# An antibody Fv against ribosomal protein eL13

The target is large ribosomal subunit protein eL13 from a Candidatus Bathyarchaeota archaeon.

Target sequence: MSKAEAPKPIVSRRIGASFKTRIGRGFSIEELREVGLSVTEARKLGIYVDERRKSKHPENVEALKSWLKNTIKKA

Starting Fv, each chain numbered sequentially: VH: QVQLVQSGAEVKKPGASVKVSCKASGYDFDFANIHWVRQAPGQGLEWMGEIKPLLRTANYNEKFNTRVTMTRDTSTSTVYMELSSLRSEDTAVYYCVLQYYDDLTGLTFYWGQGTTVTVSS VL: DIQLTQSPSFLSASVGDRVTITCSASTSDDFVEWYQQKPGKAPKLLIYTASNLQSGVPSRFSGSGSGTEFTLTISSLQPEDFATYYCHQEYDNSWTFGQGTKLEIK

Backbone model:
């Protein structure tokens, strides 16, 4: 079965005195935790997980919450 | 701001059932994953299970799997834990617990006030 | 079969002492919390995710460890620290509690 594709997170990198954002490979465990998902549950839902990331971005959490509500609750 | 309010104390006979409610406020109920933890008099904390409103799933401790049911009512922002075939060993304080994340203060757990269930013959 | 073993189960110490409570997990995971519970009250969170001090908790409390071994330390015991302490691990949709450590102040 096909499912709506989950969003990809943003990540930050320090470059000198500034930060630059890029599309990351997966959400951090801390971001998943804030939306109440285990790694296992996230992967079953097709959410990309990067267990090595330790950062948490509010934008990523909000993107996950929106996607979950629109994809899971409405399904 | 976040509050968990539980139903009142219950006295039951062996073989009966009890249904404890937990009303969550101040938080998005879809993401209000609620755990149930009990504590018998003089004993430690024992996890009974968890309900995830958005996923419509519940995960039960195997010890209670045949006797516990957790349900939700989104319209009232309330979760329920029902324990059937009560025994005297089920005498305990039953807590609902919300895992909450605050960007400023970090992870925390909001505990309901507890519901005392007494099972006696 | 997930287990979380606390040590010691009972501890008696004097005001000003350094106290250490350990928690050994059967599953390697750093999502370990420490709680303080006083009689008649719900548990209060002290430390989350092994080492993070919860807001409003005195700095004499600290947590350390990773993987399967975790430690709660009270650097200078105060009279109000008389309580029972629990470790708690979150793993794969499940919670496990240690059996508790009752701390009495001499």
């Amino acid at each position: 079965m096909s499912k709506a594709e989950a969003p990809k997170p943003i990540v930050s990198r320090r470059i000198g005195a500034s930060f630059k954002t890029r599309i990351g490979r997966g959400f951090s465990i801390e971001e998943l935790r804030e939306v109440g998902l285990s790694v296992t549950e996230a992967r079953k839902l097709g959410i990309y997980v990067d267990e090595r990331r330790k950062s948490k971005h509010p934008e990523n959490v909000e993107a996950l919450k929106s996607w979950l509500k629109n994809t899971i609750k409405k399904a | 701001q976040v509050q968990l309010v539980q139903s009142g104390a219950e006295v039951k006979k062996p073989g009966a059932s009890v249904k404890v409610s937990c009303k969550a406020s101040g938080y998005d109920f879809d993401f209000a994953n609620i755990h149930w933890v009990r504590q018998a008099p003089g004993q430690g904390l024992e996890w009974m299970g968890e309900i995830k409103p958005l996923l419509r799933t519940a995960n039960y401790n195997e010890k209670f799997n045949t006797r516990v049911t957790m349900t939700r009512d989104t319209s009232t922002s309330t979760v329920y834990m029902e324990l059937s075939s009560l025994r005297s060993e089920d005498t305990a304080v039953y807590y609902c617990v919300l895992q909450y994340y605050d960007d400023l203060t970090g992870l925390t757990f909001y505990w309901g006030q507890g519901t005392t269930v007494t099972v006696s013959s | 079969d997930i287990q979380l073993t606390q040590s010691p189960s009972f501890l008696s110490a004097s005001v000003g002492d350094r106290v250490t409570i350990t928690c050994s997990a059967s599953t390697s995971d750093d999502f370990v919390e420490w709680y303080q519970q006083k009689p008649g009250k719900a548990p209060k969170l002290l430390i989350y995710t092994a080492s993070n001090l919860q807001s409003g908790v005195p700095s004499r409390f600290s947590g350390s460890g990773s993987g399967t071994e975790f430690t709660l330390t009270i650097s200078s015991l105060q009279p109000e620290d008389f309580a029972t302490y629990y470790c708690h691990q979150e793993y794969d949709n499940s919670w496990t509690f240690g059996q508790g450590t009752k701390l009495e102040i001499k």

All structures here are predicted, and every statement about binding rests on their computed interface scores rather than on measurement.

## Charged and aromatic contacts of the CDRs

The first variant is VH Lys52Asp + Tyr101Glu (residues marked VH or VL are the binder's, and unmarked ones the target's). In the parent, here the starting design, VH Lys52 lies against Glu41, forms a salt bridge with it and hydrogen-bonds to the Gly36 backbone. VH Tyr101 rests on Glu34. The variant is far inferior by the score, and no reliable complex emerges. Each mutation puts a carboxylate where a target glutamate is close, so repulsion is plausible, though either could be responsible.

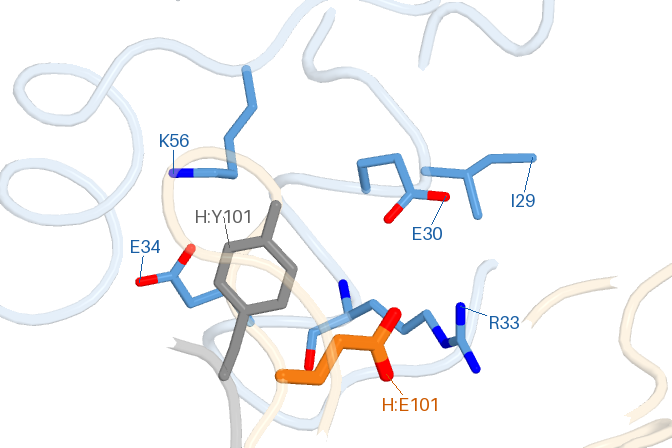
VH Tyr101Glu overlaid on the parent's pose near Arg33, Glu34 and Lys56, with the old side chain gray, the new one orange and target residues blue. These views use one predicted model apiece and draw its polar contacts as dashes; some don't hold up in repeat predictions, and the text doesn't count them.

VH Tyr27Gln + VL Phe31Lys replaces two aromatics. VH Tyr27 only grazes Glu34, whereas VL Phe31 covers Ile29 and Arg33. The pair is predicted to impair binding severely, leaving the docking uncertain. A lysine would offer Ile29 a poorer nonpolar partner and bring positive charge toward Arg33, but the VH mutation may also contribute.

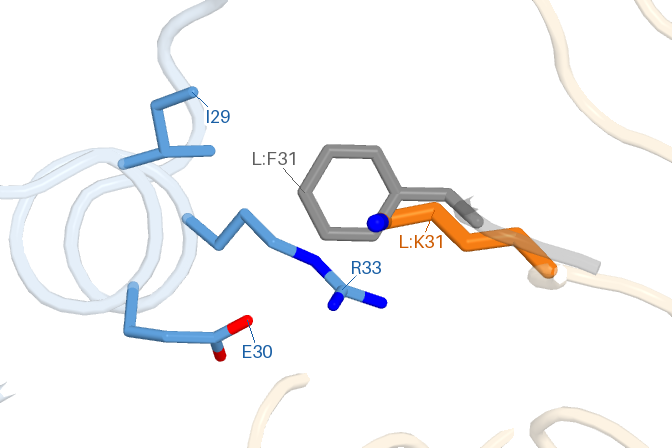
VL Phe31Lys beside Ile29, Glu30 and Arg33.

VH Asp30Glu lengthens a CDR-H1 side chain that lies against Lys69 and Lys73 and pairs with both charges. By the score, the result is inferior. The glutamate loses the salt bridges and merely brushes Lys73, although VH Leu55 gains contact with Ile72. Since the charge is unchanged, the extra methylene probably misplaces the carboxylate.

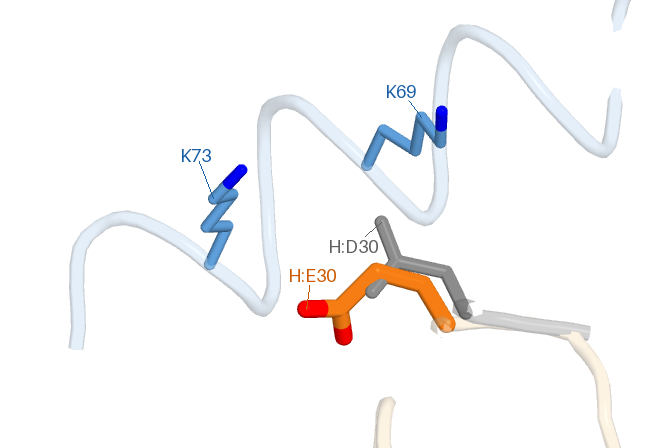
VH Asp30Glu with Lys69 and Lys73.

In VH Tyr27Arg + Leu55Ile, both original residues are marginal: the tyrosine skims Glu34, and the CDR-H2 leucine skims Leu37, Glu41, Leu45 and Ile72. Predicted binding is essentially unchanged, and the parent is kept. The arginine finds no lasting partner, while the isoleucine settles against Leu37 and Glu41. Exchanging one aliphatic isomer for another may simply change too little.

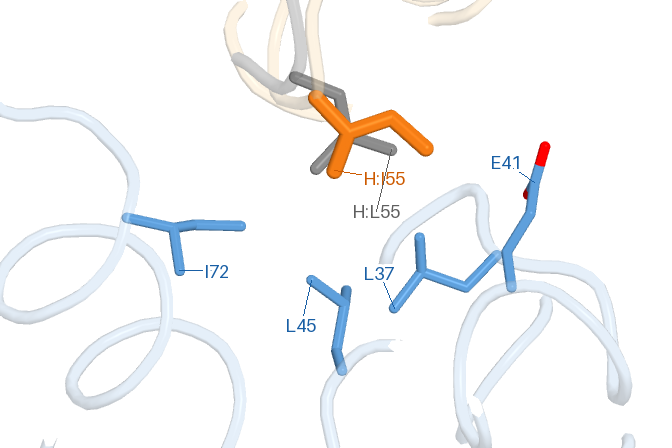
VH Leu55Ile among Leu37, Glu41, Leu45 and Ile72.

## Nonpolar surfaces of the target's helices

VL Phe31Leu removes the CDR-L1 ring that sits on Ile29 and Arg33. This mutation is predicted to improve binding, and the variant becomes the parent. Leucine keeps both contacts. Elsewhere, VH Leu55 closes on Leu37 and Glu41, VH Leu107 meets Arg33, and an unfavorable approach of VH Asp103 to Glu34 disappears. The smaller hydrophobe seems to let the whole Fv seat better.

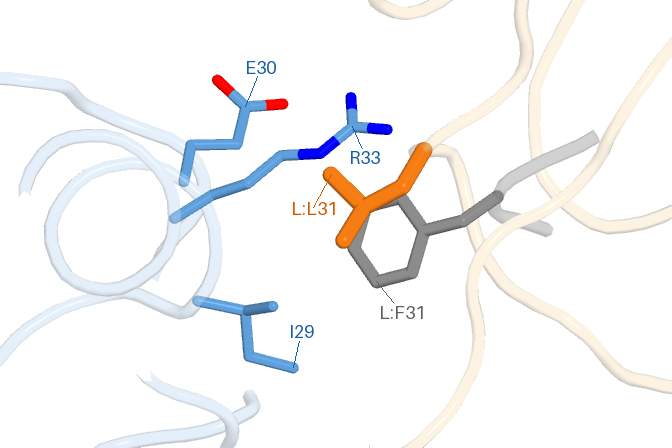
VL Phe31Leu next to Ile29, Glu30 and Arg33.

VH Leu55Tyr enlarges the residue now resting on Leu37 and Glu41. The score places it below the parent. Tyrosine hydrogen-bonds to the Val35 backbone and spreads over Gly36, Leu37, Leu45, Leu68 and Ile72, but neighboring VH Leu54 loses Leu68. In this setting, the ring may win its contacts at its neighbor's expense.

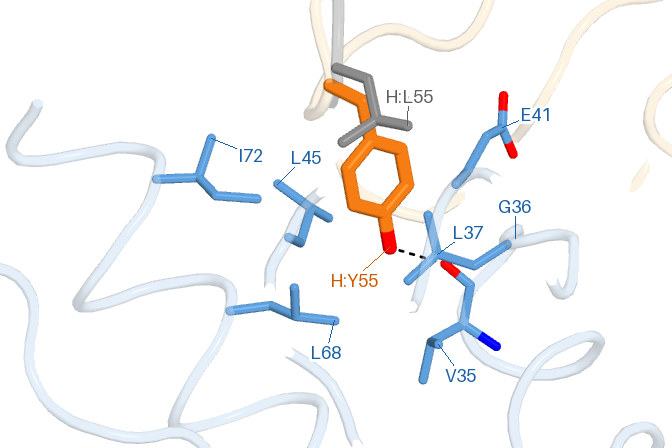
VH Leu55Tyr amid Val35, Gly36, Leu37, Leu68 and Ile72.

VH Phe31Gln + VL Leu31Ser makes two hydrophobic positions polar. The phenylalanine lies against Val35, Lys65, Leu68 and Lys69, and the leucine against Ile29 and Arg33. The variant proves far inferior by the score and cannot be placed with confidence. Both patches offer nonpolar carbon, including the stems of lysine and arginine, which glutamine and serine would presumably cover poorly. The separate costs are unknown.

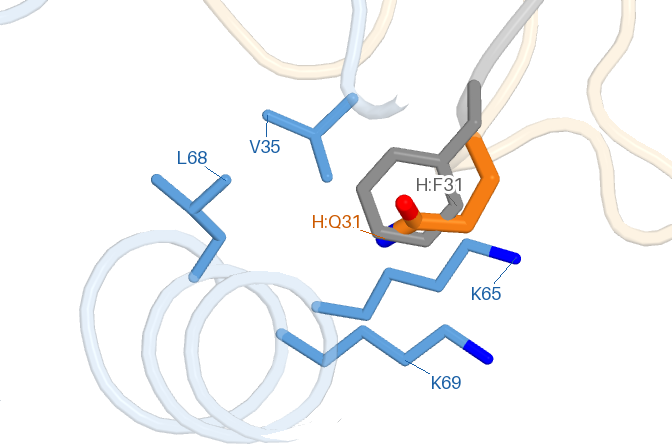
VH Phe31Gln with Val35, Lys65, Leu68 and Lys69.

VH Leu107Trp alters a CDR-H3 residue in contact with Arg33. It is predicted to impair binding. The indole reaches both Arg33 and Glu34, but VL Asp30 loses its salt bridge to Lys54, VL Thr49 leaves Glu30, and VL Glu90 no longer presses against Arg33. VH Asp103 also returns toward Glu34. The added bulk appears to disturb the light chain's fit in this parent.

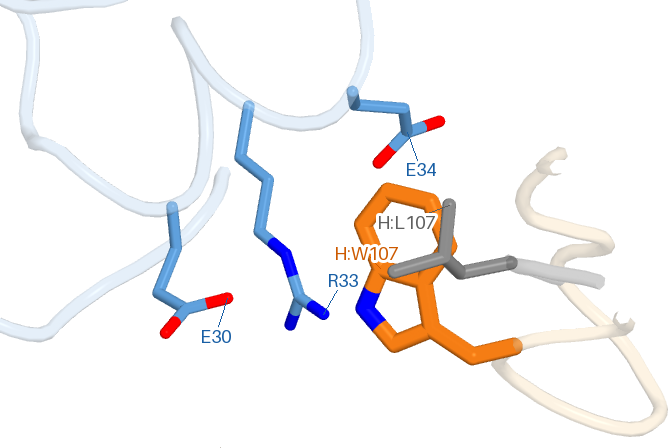
VH Leu107Trp near Glu30, Arg33 and Glu34.

VL Leu31Met + Glu33Asp varies the leucine on Ile29 and Arg33 together with a glutamate salt-bridged to Arg33. The score is about level with that of the parent, which stays. Methionine preserves the packing and aspartate the salt bridge, suggesting that this site tolerates some change of shape when the chemistry is conserved.

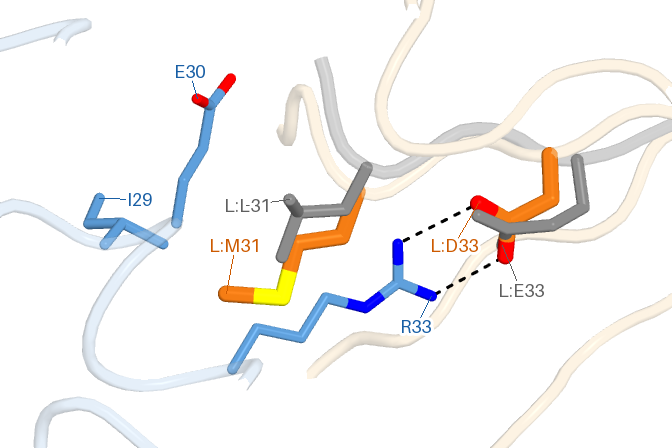
VL Leu31Met + Glu33Asp beside Ile29, Glu30 and Arg33.

## The target's Gly36 loop and its flanking helices

VH Asn33Thr + Asp103Glu changes an asparagine hydrogen-bonded to the Gly36 backbone and an aspartate with no persistent contact. Together they are inferior by the score. Threonine only just reaches Gly36, and the glutamate remains unengaged. VH Leu54 loses Leu68 as VH Leu55 gains Ile72. The missing backbone hydrogen bond, which the shorter threonine may be unable to span, is the likeliest cause, though it is not tested alone.

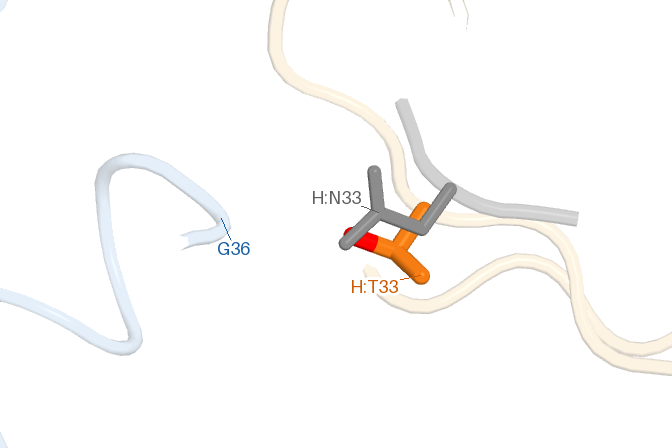
VH Asn33Thr facing Gly36.

In VH Asp30Ser + Lys52Phe, the aspartate has only a faint contact with Lys69 in the current parent, while the lysine still engages Glu41 and the Gly36 backbone. Predicted binding is greatly impaired, and no dependable pose is found. A phenyl ring can supply neither the charge nor the hydrogen bond, making VH 52 the stronger suspect.

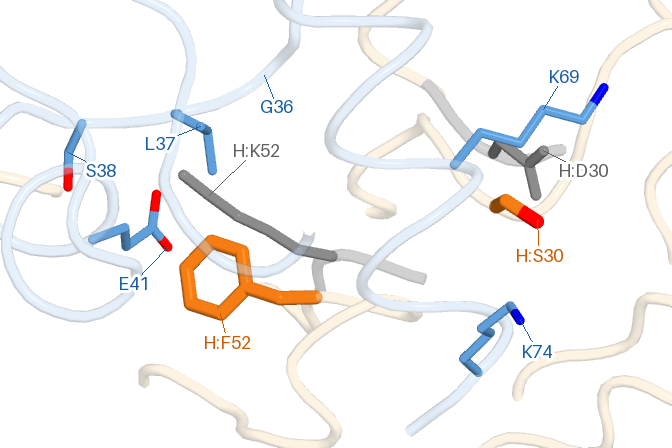
VH Asp30Ser + Lys52Phe with Gly36, Glu41 and Lys69.

VH Phe29Ser + Leu54Phe changes a phenylalanine that has no steady hold on the target and a leucine lying on Leu68 and Ile72. This variant is superior by the score and takes over as parent. The serine stays out of contact, while the new ring keeps Leu68 and Ile72 and adds Lys69. Hydrogen bonds also appear from VH Tyr101 to Lys56, and from VL Asp92 to Ser38 and the Thr40 backbone. Fuller coverage of the helix is a reasonable explanation, but the serine could act indirectly by reshaping CDR-H1.

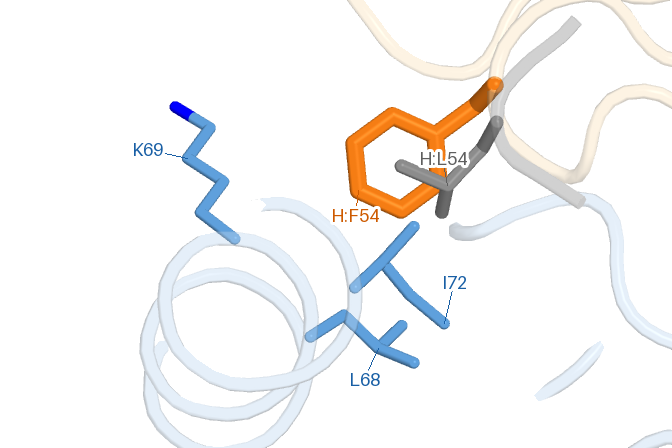
VH Leu54Phe against Leu68, Lys69 and Ile72.

VH Lys52Val + Phe109Leu replaces the lysine that bonds to Gly36 and Glu41, along with a ring lightly touching Arg33. The outcome is far inferior by the score. Valine scarcely reaches Gly36 or Glu41, and the leucine has no lasting contact. VH Asp30 loses its salt bridge to Lys69, and VH Leu107 leaves Arg33. New contacts, including a hydrogen bond from VH Asn59 to Glu41, do not compensate. Aspartate, phenylalanine and valine at VH 52 all accompany large predicted losses, which points to the lysine, although each comes with a second mutation.

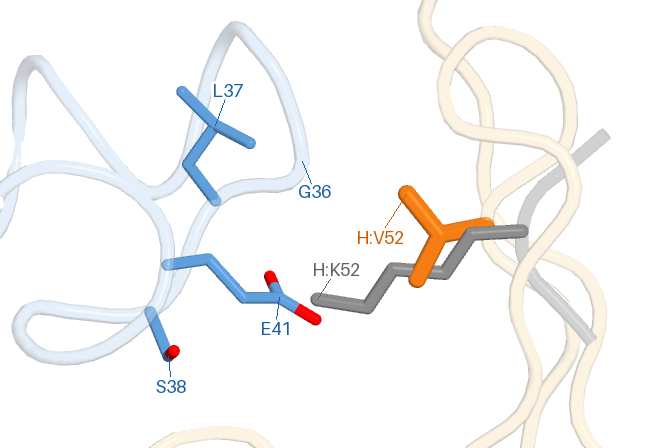
VH Lys52Val near Gly36, Leu37, Ser38 and Glu41.

## Around the target's Arg33 and Val35

VL Thr49Tyr enlarges a CDR-L2 residue that contacts Glu30 and hydrogen-bonds to Arg33. On its own, it is predicted to impair binding sharply. Tyrosine lies against both residues but does not make the hydrogen bond. That loss may matter, or the ring may crowd an arginine already surrounded by binder side chains.

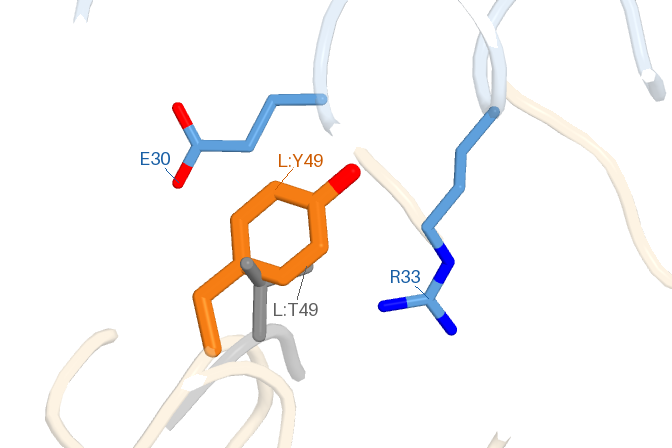
VL Thr49Tyr with Glu30 and Arg33.

VH Leu55Tyr + Leu107Trp combines two earlier mutations, replacing the leucine on Leu37 and Glu41 and the leucine on Arg33. The combination is predicted to improve binding and is carried forward. Tyrosine bonds to the Val35 backbone and covers Val35, Gly36, Leu37, Leu68 and Ile72, while tryptophan spans Arg33 and Glu34. VH Asn59 and VL Asn93 gain contacts with Glu41.

Each mutation was inferior alone in the earlier parent. Now, however, VH Phe54 holds Leu68, and the light chain retains its contacts with Lys54 and Glu30. The difference could come from the pairing, from the intervening VH Phe29Ser + Leu54Phe, or from both. VL Thr49 loses its hydrogen bond to Arg33 here too, so crowding looks the better explanation for the tyrosine at VL 49.

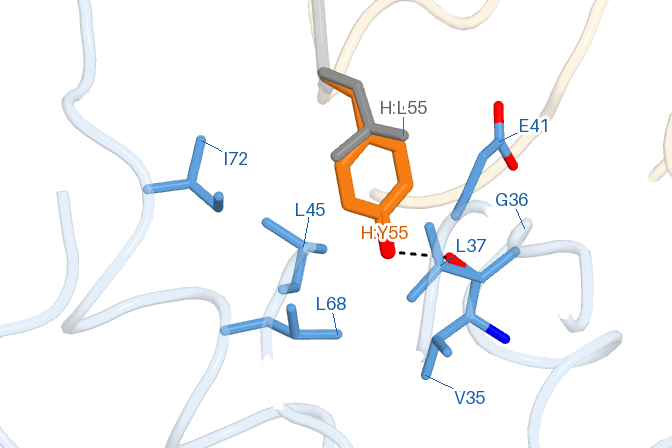
VH Leu55Tyr with Val35, Gly36, Leu37, Leu68 and Ile72.

## The complete interface

The best design overall carries VH Phe29Ser + Leu54Phe + Leu55Tyr + Leu107Trp and VL Phe31Leu. It is far superior to the starting design by the score, and its interface is predicted with confidence.

Final Fv: VH: QVQLVQSGAEVKKPGASVKVSCKASGYDSDFANIHWVRQAPGQGLEWMGEIKPFYRTANYNEKFNTRVTMTRDTSTSTVYMELSSLRSEDTAVYYCVLQYYDDLTGWTFYWGQGTTVTVSS VL: DIQLTQSPSFLSASVGDRVTITCSASTSDDLVEWYQQKPGKAPKLLIYTASNLQSGVPSRFSGSGSGTEFTLTISSLQPEDFATYYCHQEYDNSWTFGQGTKLEIK

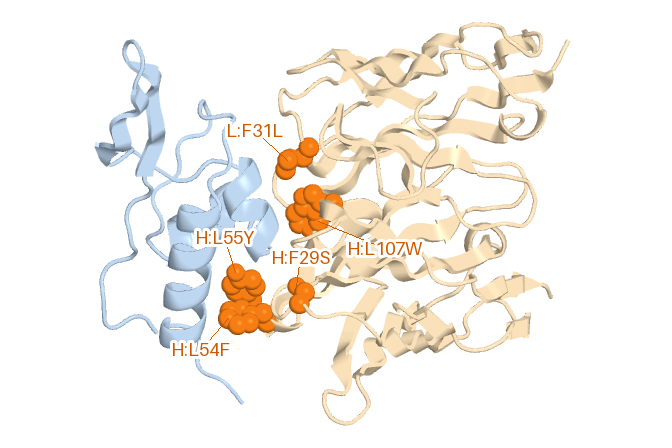
The whole final complex, with the target pale blue, the binder pale orange and side chains that differ from the start as orange spheres.

Against this target, the predictions favor nonpolar cover for the helices and well-placed polar groups for the loop between them. Aromatics at VH 31, 54 and 55 share the surface formed by Val35, Leu37, Leu68, Ile72 and the stems of Lys65 and Lys69. VH Lys52 and Asn33 hydrogen-bond to the Gly36 backbone, with the lysine also pairing with Glu41. A short acid at VH 30 suits Lys69.

Arg33 is best served in these models by acids at VL 33 and 90, a medium-sized hydrophobe such as leucine at VL 31, and a small threonine at VL 49. Tryptophan at VH 107 and tyrosine at VH 55 are favored only together, in the parent carrying VH Ser29 and Phe54.

The predictions argue against a ring at VL 49 and a longer acid at VH 30. On the evidence of paired mutations, they also discourage replacing VH Lys52 or Asn33, or putting polar residues at position 31 of either chain. Added bulk appears to pay only when the surrounding contacts largely survive it.